The target is a PF04237 family protein from Leptospira.

Target sequence: MIQIHTNNPLFEPVRQFCLSLPFVTEDIKWEKDLVFSVHNKMFYVTMTEEPFTLSFKCSPQDAELLVQKKGIIPAPYLARYDWVQCENLKTLSFKELQKRIQNSYQLVWDKLPAKLKKVNQ

Starting minibinder sequence: SMLEDLKELRRDVAEAIEEGISREELAEFIERLAEIFKRVKNEKFRDAIRAVIRLFVALLQQASDEDVREVAKDFLAILEIIIREVEASQ

Predicted complex (target, then binder):
Amino acid sequence: MIQIHTNNPLFEPVRQFCLSLPFVTEDIKWEKDLVFSVHNKMFYVTMTEEPFTLSFKCSPQDAELLVQKKGIIPAPYLARYDWVQCENLKTLSFKELQKRIQNSYQLVWDKLPAKLKKVNQ
Amino acid sequence: SMLEDLKELRRDVAEAIEEGISREELAEFIERLAEIFKRVKNEKFRDAIRAVIRLFVALLQQASDEDVREVAKDFLAILEIIIREVEASQ
């Protein structure tokens, strides 16, 4: 089990929500990124330490709306790919962040090869 | 140097795109950027490069084989931006 040492009360609940989704794994990449993937395709990334800057994929429409909020920017070089970055775990409410994580998961899931989508068949 | 390695990577990516880059080749180029990242000392550049690596790993994993060349062209364009920013900082 990956150990992250923090007193931030929001970190573990968000982490456990990600892990509750089907076929999700977590891994530490690039020294400071905790990466959550479904069938090895990333849908949510957060830093392993404060401020726990985090990123997720969204629709083009949602990306445009979200970046108008304080603390949310498009990925610096990749606005066309509709990943957004939140500066910390308080940028969005816990319920809104869960919704955005679920939506990112779904966007990634929808693009998986059909053979990997056999959960209900 | 870091800048020289970035420029060599840029050249190799551009050549591979012209020759019909494969998914495996693009993954290897992203890994080369990850190796360069280990030697970057300026924290602002480290944070920027980490974000680029993270994003392109995700994009390549999500791309169909027919999309790989387009992802590679975007990778090249961003690599050019990074190189120009590093040059401007010297």
């Amino acid at each position: 089990m990956i150990q992250i040492h923090t007193n931030n009360p929001l970190f573990e609940p968000v982490r456990q929500f990600c892990l509750s989704l089907p076929f999700v794994t977590e891994d530490i990449k690039w020294e400071k990124d905790l990466v959550f993937s479904v069938h090895n395709k990333m849908f949510y990334v957060t830093m392993t330490e404060e401020p726990f800057t985090l990123s997720f994929k969204c629709s083009p429409q949602d990306a445009e709306l979200l970046v108008q909020k304080k603390g949310i920017i498009p990925a610096p070089y990749l606005a066309r790919y509709d990943w957004v970055q939140c500066e910390n775990l308080k940028t969005l409410s816990f319920k809104e962040l869960q919704k955005r994580i679920q939506n990112s998961y779904q966007l990634v899931w929808d693009k998986l090869p059909a053979k990997l989508k056999k959960v209900n068949q | 140097s870091m800048l020289e390695d970035l420029k060599e990577l840029r050249r190799d990516v551009a050549e591979a795109i012209e020759e019909g880059i494969s998914r495996e080749e693009l993954a290897e180029f992203i890994e080369r950027l990850a190796e360069i990242f280990k030697r970057v000392k300026n924290e602002k550049f480290r944070d920027a490069i980490r974000a680029v690596i993270r994003l392109f790993v995700a994009l390549l994993q999500q791309a169909s084989d027919e999309d790989v060349r387009e992802v590679a062209k975007d990778f090249l364009a961003i690599l050019e931006i990074i190189i120009r920013e590093v040059e401007a900082s010297q």

Every structure here, and every gain, loss or tie in binding, is computed rather than measured.

Round 1 makes the mutation V57R in the binder's third helix, where Val57 rests against the target's Trp30. The variant is predicted to bind worse, so the starting design remains the current lead. No reliable bound structure emerges, but a long, charged arginine probably makes a poor substitute for a compact hydrophobic group beside the tryptophan ring.

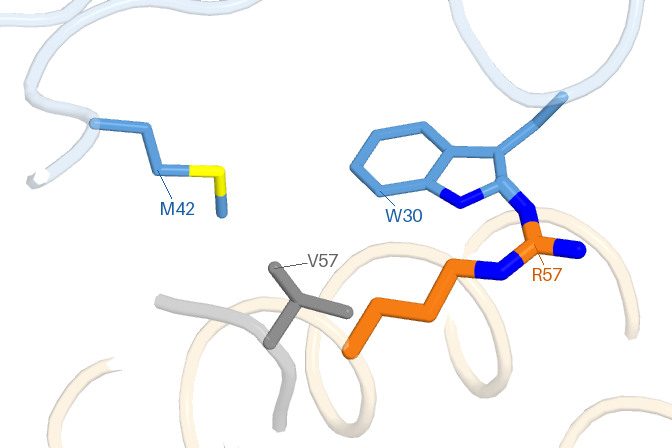
V57R beside target Trp30 and Met42, with the old side chain in gray, the new one in orange and target residues in blue. The close-ups each come from a single predicted structure, whose polar contacts are dashed; only those that persist from model to model count as bonds in the text.

Round 2 combines R50L, R54E and E85D. On helix 3, Arg50 hydrogen-bonds to the target's Trp30 backbone and lies against Trp30, Lys32 and Asp33, while Arg54 forms a salt bridge with target Asp33 and touches Trp30, Met42 and Val45. Glu85, on helix 4, has no lasting contact. Computed binding goes down sharply, and the binder's placement becomes uncertain. The mutations cannot be judged separately, though losing both arginines and putting an acid near Asp33 is a plausible cause.

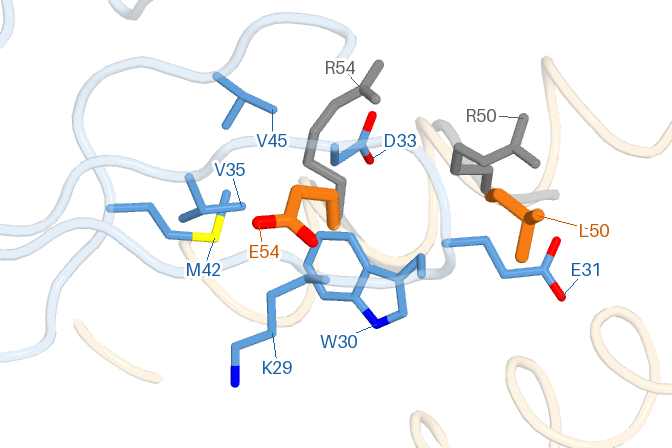
R54E and R50L laid onto the earlier design's pose, near target Trp30, Glu31, Asp33, Met42 and Val45.

Round 3 pairs R50K, at the arginine that holds the target's Trp30 backbone, with L59I, at a helix 3 leucine that touches target Tyr81. Together they are predicted to diminish binding. There is no dependable structure to inspect. Lysine keeps the charge but lacks arginine's flat hydrogen-bonding tip, and isoleucine branches closer to the backbone than leucine, so either could be responsible.

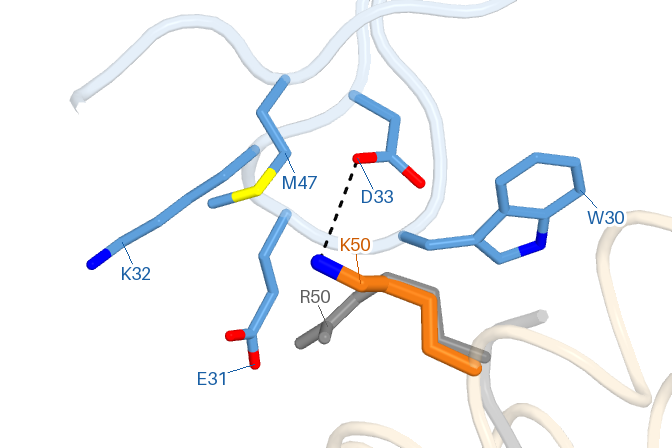
R50K with target Trp30, Glu31, Lys32 and Asp33.

Round 4 tries V52K, at a helix 3 valine that sits against the target's Tyr77. This design is predicted to bind far worse and has no clear docking position. The likely problem is a charge placed where the tyrosine ring favors a nonpolar neighbor.

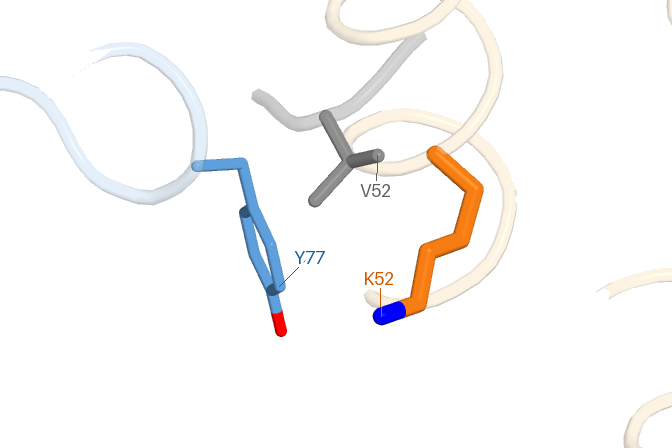
V52K next to target Tyr77.

Round 5 introduces R54F and L59W, replacing the binder's partners for target Asp33 and Tyr81, respectively. Computed binding goes down, and the bound arrangement is unclear. Phenylalanine cannot form the salt bridge and tryptophan may be too bulky, but their effects are not separated here.

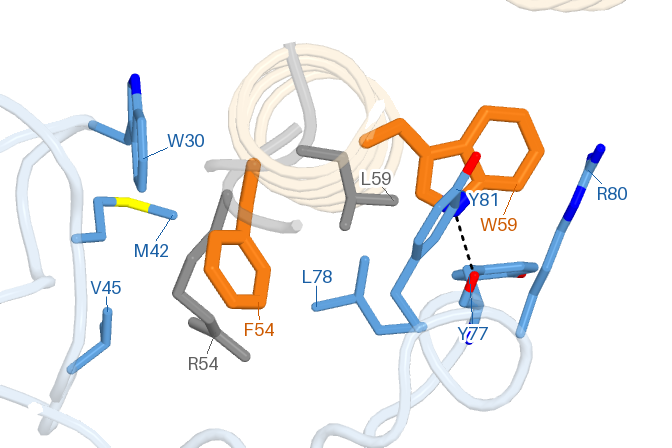
R54F and L59W among target Trp30, Met42, Val45, Leu78 and Tyr81.

Round 6 makes R46Y, early in helix 3, where Arg46 forms a salt bridge with the target's Glu31. The mutation is predicted to diminish binding greatly, leaving the starting design in the lead. The complex cannot be modelled with confidence, but a neutral tyrosine cannot supply that charge pairing, which suggests the bridge matters.

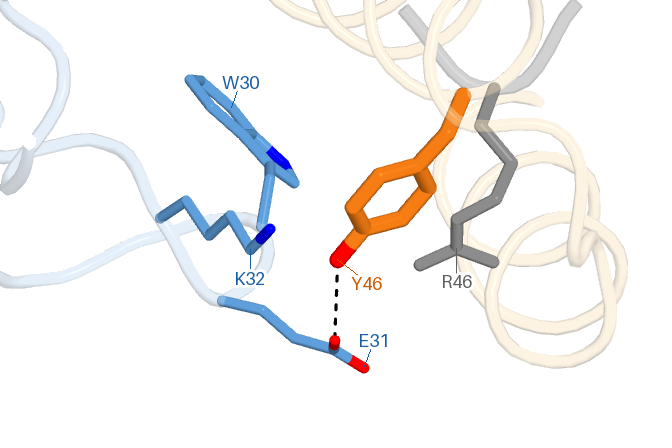
R46Y near target Trp30, Glu31 and Lys32.

Round 7 changes helix 4 with V71W and I78A. Val71 has no consistent contact, and Ile78 leans on the target's Tyr77. The pair is predicted to bind better and becomes the current lead. Trp71 now meets target Tyr81, as does the binder's Leu55, while Ala78 still touches Tyr77. The gain could come from covering Tyr81, giving Tyr77 more room, or both.

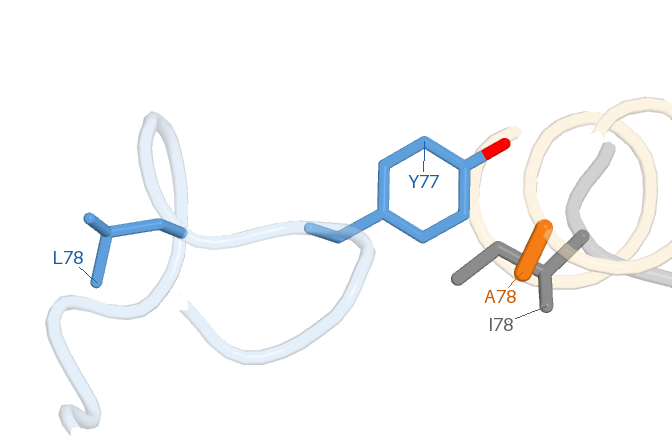
I78A with target Tyr77 and Leu78.

Round 8 tests R50S on this new lead, in which Arg50 lies against the target's Trp30 and Asp33. Computed binding falls steeply, and the mutation is dropped. No trustworthy complex results, but serine is probably too short to reach that target loop, and it offers no positive charge to the acids there.

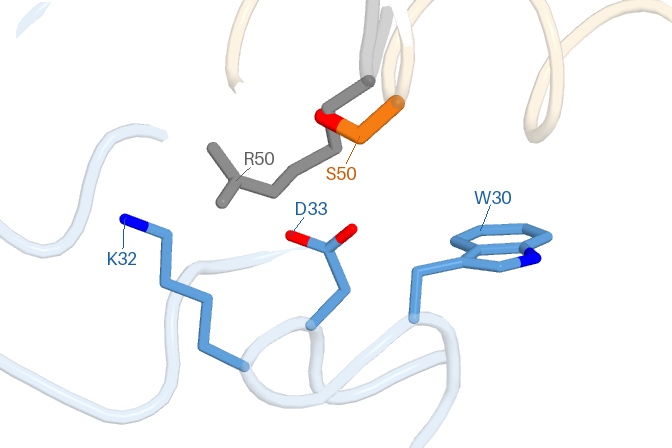
R50S beside target Trp30, Lys32 and Asp33.

Round 9 makes I53Q, at another helix 3 residue touching the target's Trp30. Predicted binding is about the same, so the current lead keeps Ile53. Glutamine still lies against the ring, which suggests this spot tolerates a polar group. Elsewhere, binder Arg54 settles against target Asp33, while binder Ala58 loses touch with target Met42.

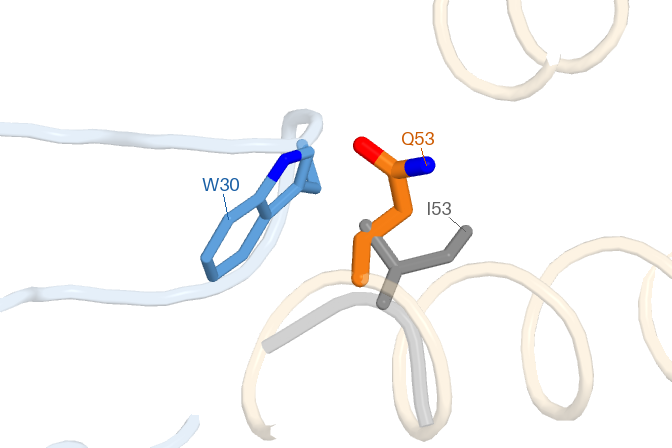
I53Q next to target Trp30.

Round 10 tries F56T, at a helix 3 phenylalanine that only grazes the target's Tyr81. The mutation is predicted to boost binding greatly and is carried forward. Thr56 itself just brushes target Leu78. Binder Glu85 gains a hydrogen bond to target Tyr77, and binder Leu55 leaves Tyr81. These contacts hardly explain so large a change, though removing a bulky ring may let the helices sit more comfortably on the target.

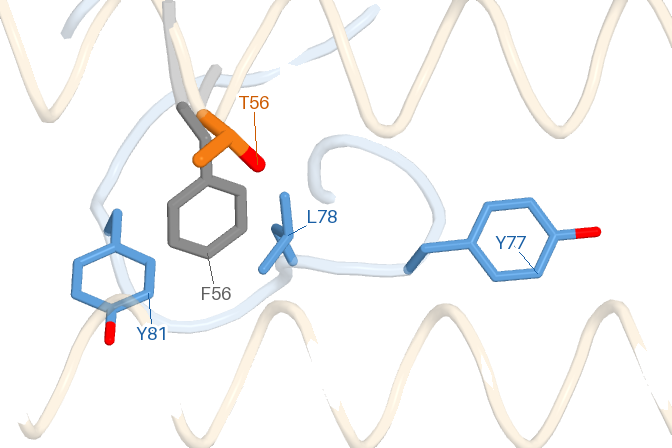
F56T among target Tyr77, Leu78 and Tyr81.

Round 11 makes L59V, at the leucine resting on the target's Tyr81. The variant is predicted to bind far worse and is set aside. Val59 has no persistent contact, although binder Leu55 picks up target Ala75 and binder Trp71 picks up target Leu78. With these neighbors, the shorter valine apparently cannot reach Tyr81.

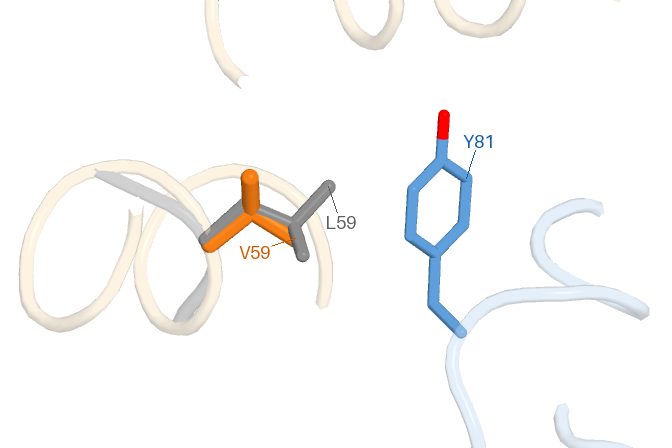
L59V beside target Tyr81.

Round 12 combines L55Q, L59V and W71V. In the current lead, Leu55 touches the target's Leu78 and Trp83, while Leu59 and Trp71 both touch its Tyr81. Computed binding goes up, and this design takes the lead. Gln55 keeps the leucine's contacts, adds target Ala75 and hydrogen-bonds to the Leu78 backbone, which a leucine side chain cannot do. Val59 now reaches Leu78 and Tyr81, and Val71 also meets Tyr81. Farther off, binder Arg50 gains a salt bridge to target Glu31, while binder Gln61 loses hydrogen bonds to target Asn40 and Lys41.

The same L59V that was costly alone thus fits in different company. Perhaps the new glutamine and the removal of the tryptophan let the target loop come within reach of a short side chain, but no single mutation can claim the gain.

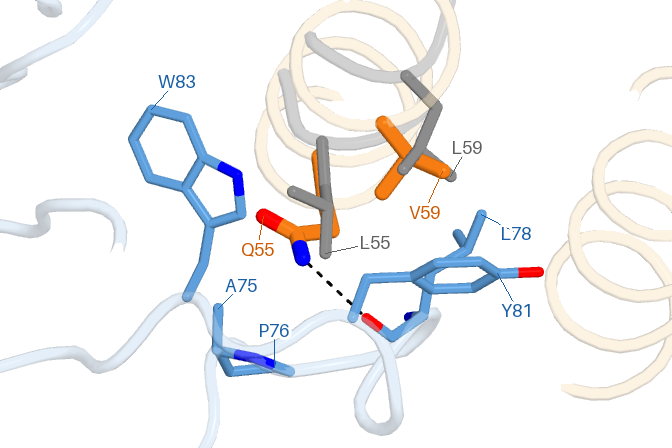
L55Q and L59V with target Ala75, Pro76, Leu78, Tyr81 and Trp83.

Round 13 brings R46L, V59F and E70R. Arg46 pairs with the target's Glu31, Val59 touches its Leu78 and Tyr81, and Glu70 on helix 4 pairs with its Arg80. The set is predicted to diminish binding severely and is not kept. Leu46 scarcely reaches Glu31, and Arg70 puts a positive charge beside Arg80. Phe59 lies against target Leu78, Arg80 and Trp83, while binder Gln55 loses its hydrogen bond to the target backbone. Broken salt bridges, repulsion and crowding may all contribute.

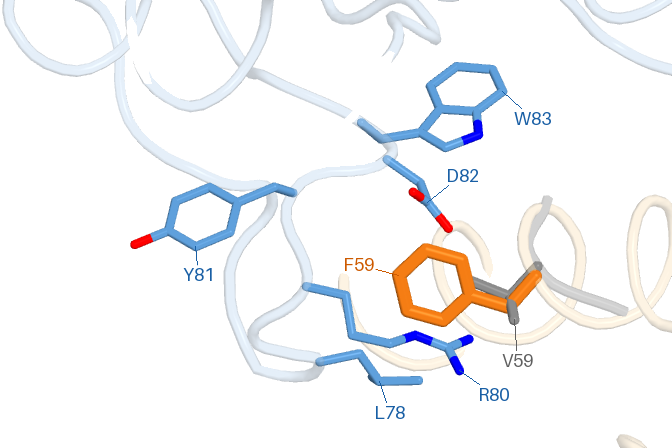
V59F among target Leu78, Arg80, Tyr81 and Trp83.

Round 14 tests R46K, F75Y and E85Y. Arg46 bridges to the target's Glu31, while on helix 4, Phe75 and Glu85 only skim target Leu78 and Tyr77, respectively. Computed binding holds roughly level, and the current lead stays. Lys46 preserves the salt bridge, Tyr75 remains marginal and Tyr85 makes no regular contact. Binder Ile82 gains Tyr77, and binder Arg50 loses its bridge to Glu31. Alongside the tyrosine and leucine variants, this suggests that positive charge is what counts at position 46.

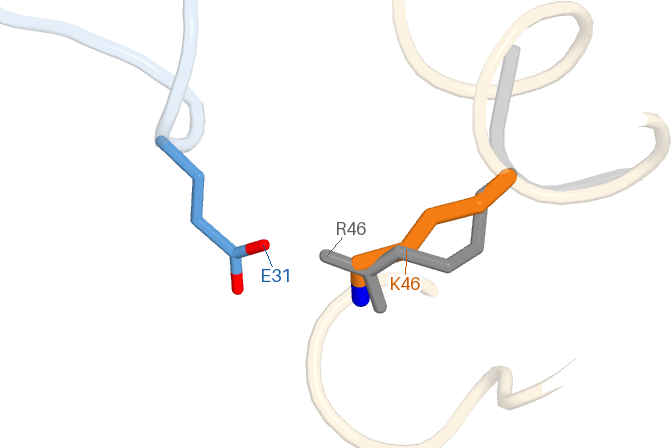
R46K next to target Glu31.

Round 15 pairs R50F with R54E. Arg50 spans the target's Trp30 to Asp33, with a hydrogen bond to the backbone and a salt bridge to Glu31. Arg54 pairs with target Asp33 and touches Trp30 and Val45. The design is predicted to bind far worse and is discarded. Its placement is unresolved, but as in round 2, the acidic patch probably suffers from losing its positive partners and facing a glutamate.

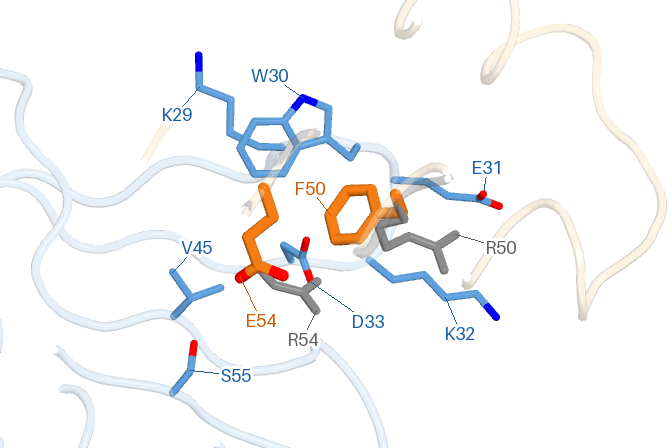
R54E and R50F laid onto the earlier design's pose, near target Trp30, Glu31, Lys32, Asp33 and Val45.

Round 16 makes V52I, T56S and V71M, at residues that touch the target's Tyr77, Leu78 and Tyr81, respectively. Predicted binding is essentially unchanged, so none is adopted. Ile52 stays on Tyr77, Ser56 makes only faint contact with Leu78, and Met71 shifts onto Leu78. Binder Gln61 regains its hydrogen bond to the target's Asn40 backbone, while binder Glu70 loses its bridge to target Arg80. These exchanges may simply offset one another.

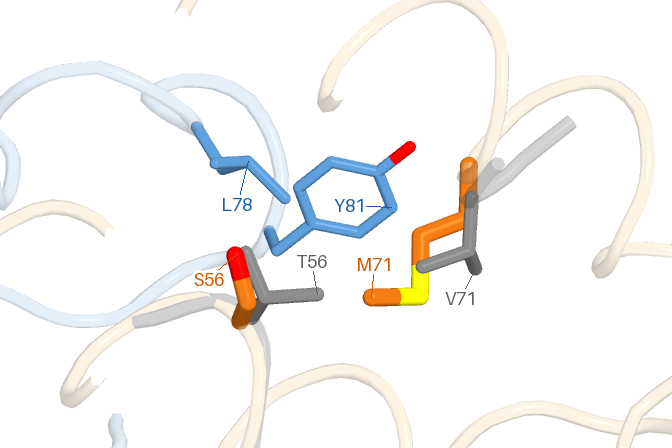
V71M and T56S with target Leu78 and Tyr81.

The best design overall is the one from round 12, which is predicted to bind far better than the start and has a confidently modelled interface. It carries L55Q, F56T, L59V and I78A, with position 71 back at valine.

Final sequence: SMLEDLKELRRDVAEAIEEGISREELAEFIERLAEIFKRVKNEKFRDAIRAVIRQTVAVLQQASDEDVREVAKDFLAALEIIIREVEASQ

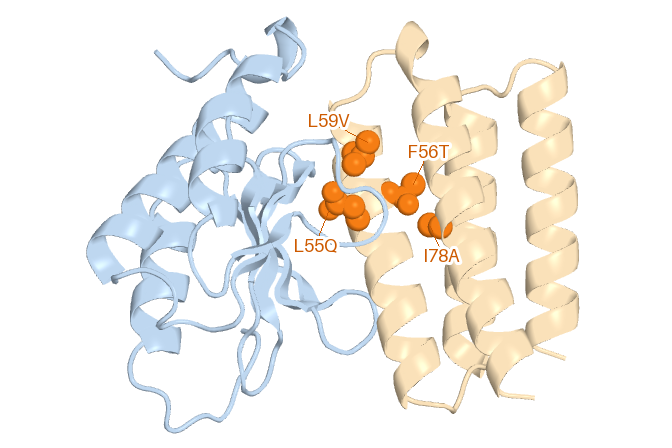
The whole final complex, with the target in pale blue, the binder in pale orange and side chains that differ from the start as orange spheres.

The predictions favor a binder that engages two patches of this target. At the first, from target Trp30 to Asp33, they favor positive charge on helix 3: arginine or lysine at binder position 46, and arginine at 50 and probably 54, although 54 was never changed alone. The binder's Phe37, Ile53 and Val57 surround the Trp30 ring, with glutamine tolerated at 53.

At the second patch, from target Ala75 to Trp83, they favor mostly compact side chains: valine or isoleucine at binder position 52, a small residue such as threonine at 56 and, less certainly, alanine at 78. Glutamine at 55 can hydrogen-bond to the target backbone, and the binder's Glu70 and Asp74 complement target Arg80. Position 59 calls for an aliphatic side chain matched to its neighbors, with valine favored only alongside Gln55 and Val71.

The changes to avoid, by these predictions, are stripping positive charge from binder positions 46, 50 or 54 and adding it at the nonpolar contacts 52 or 57. Large aromatics at 59 and a positive residue facing target Arg80 also look risky, though each was seen only in combination with other mutations.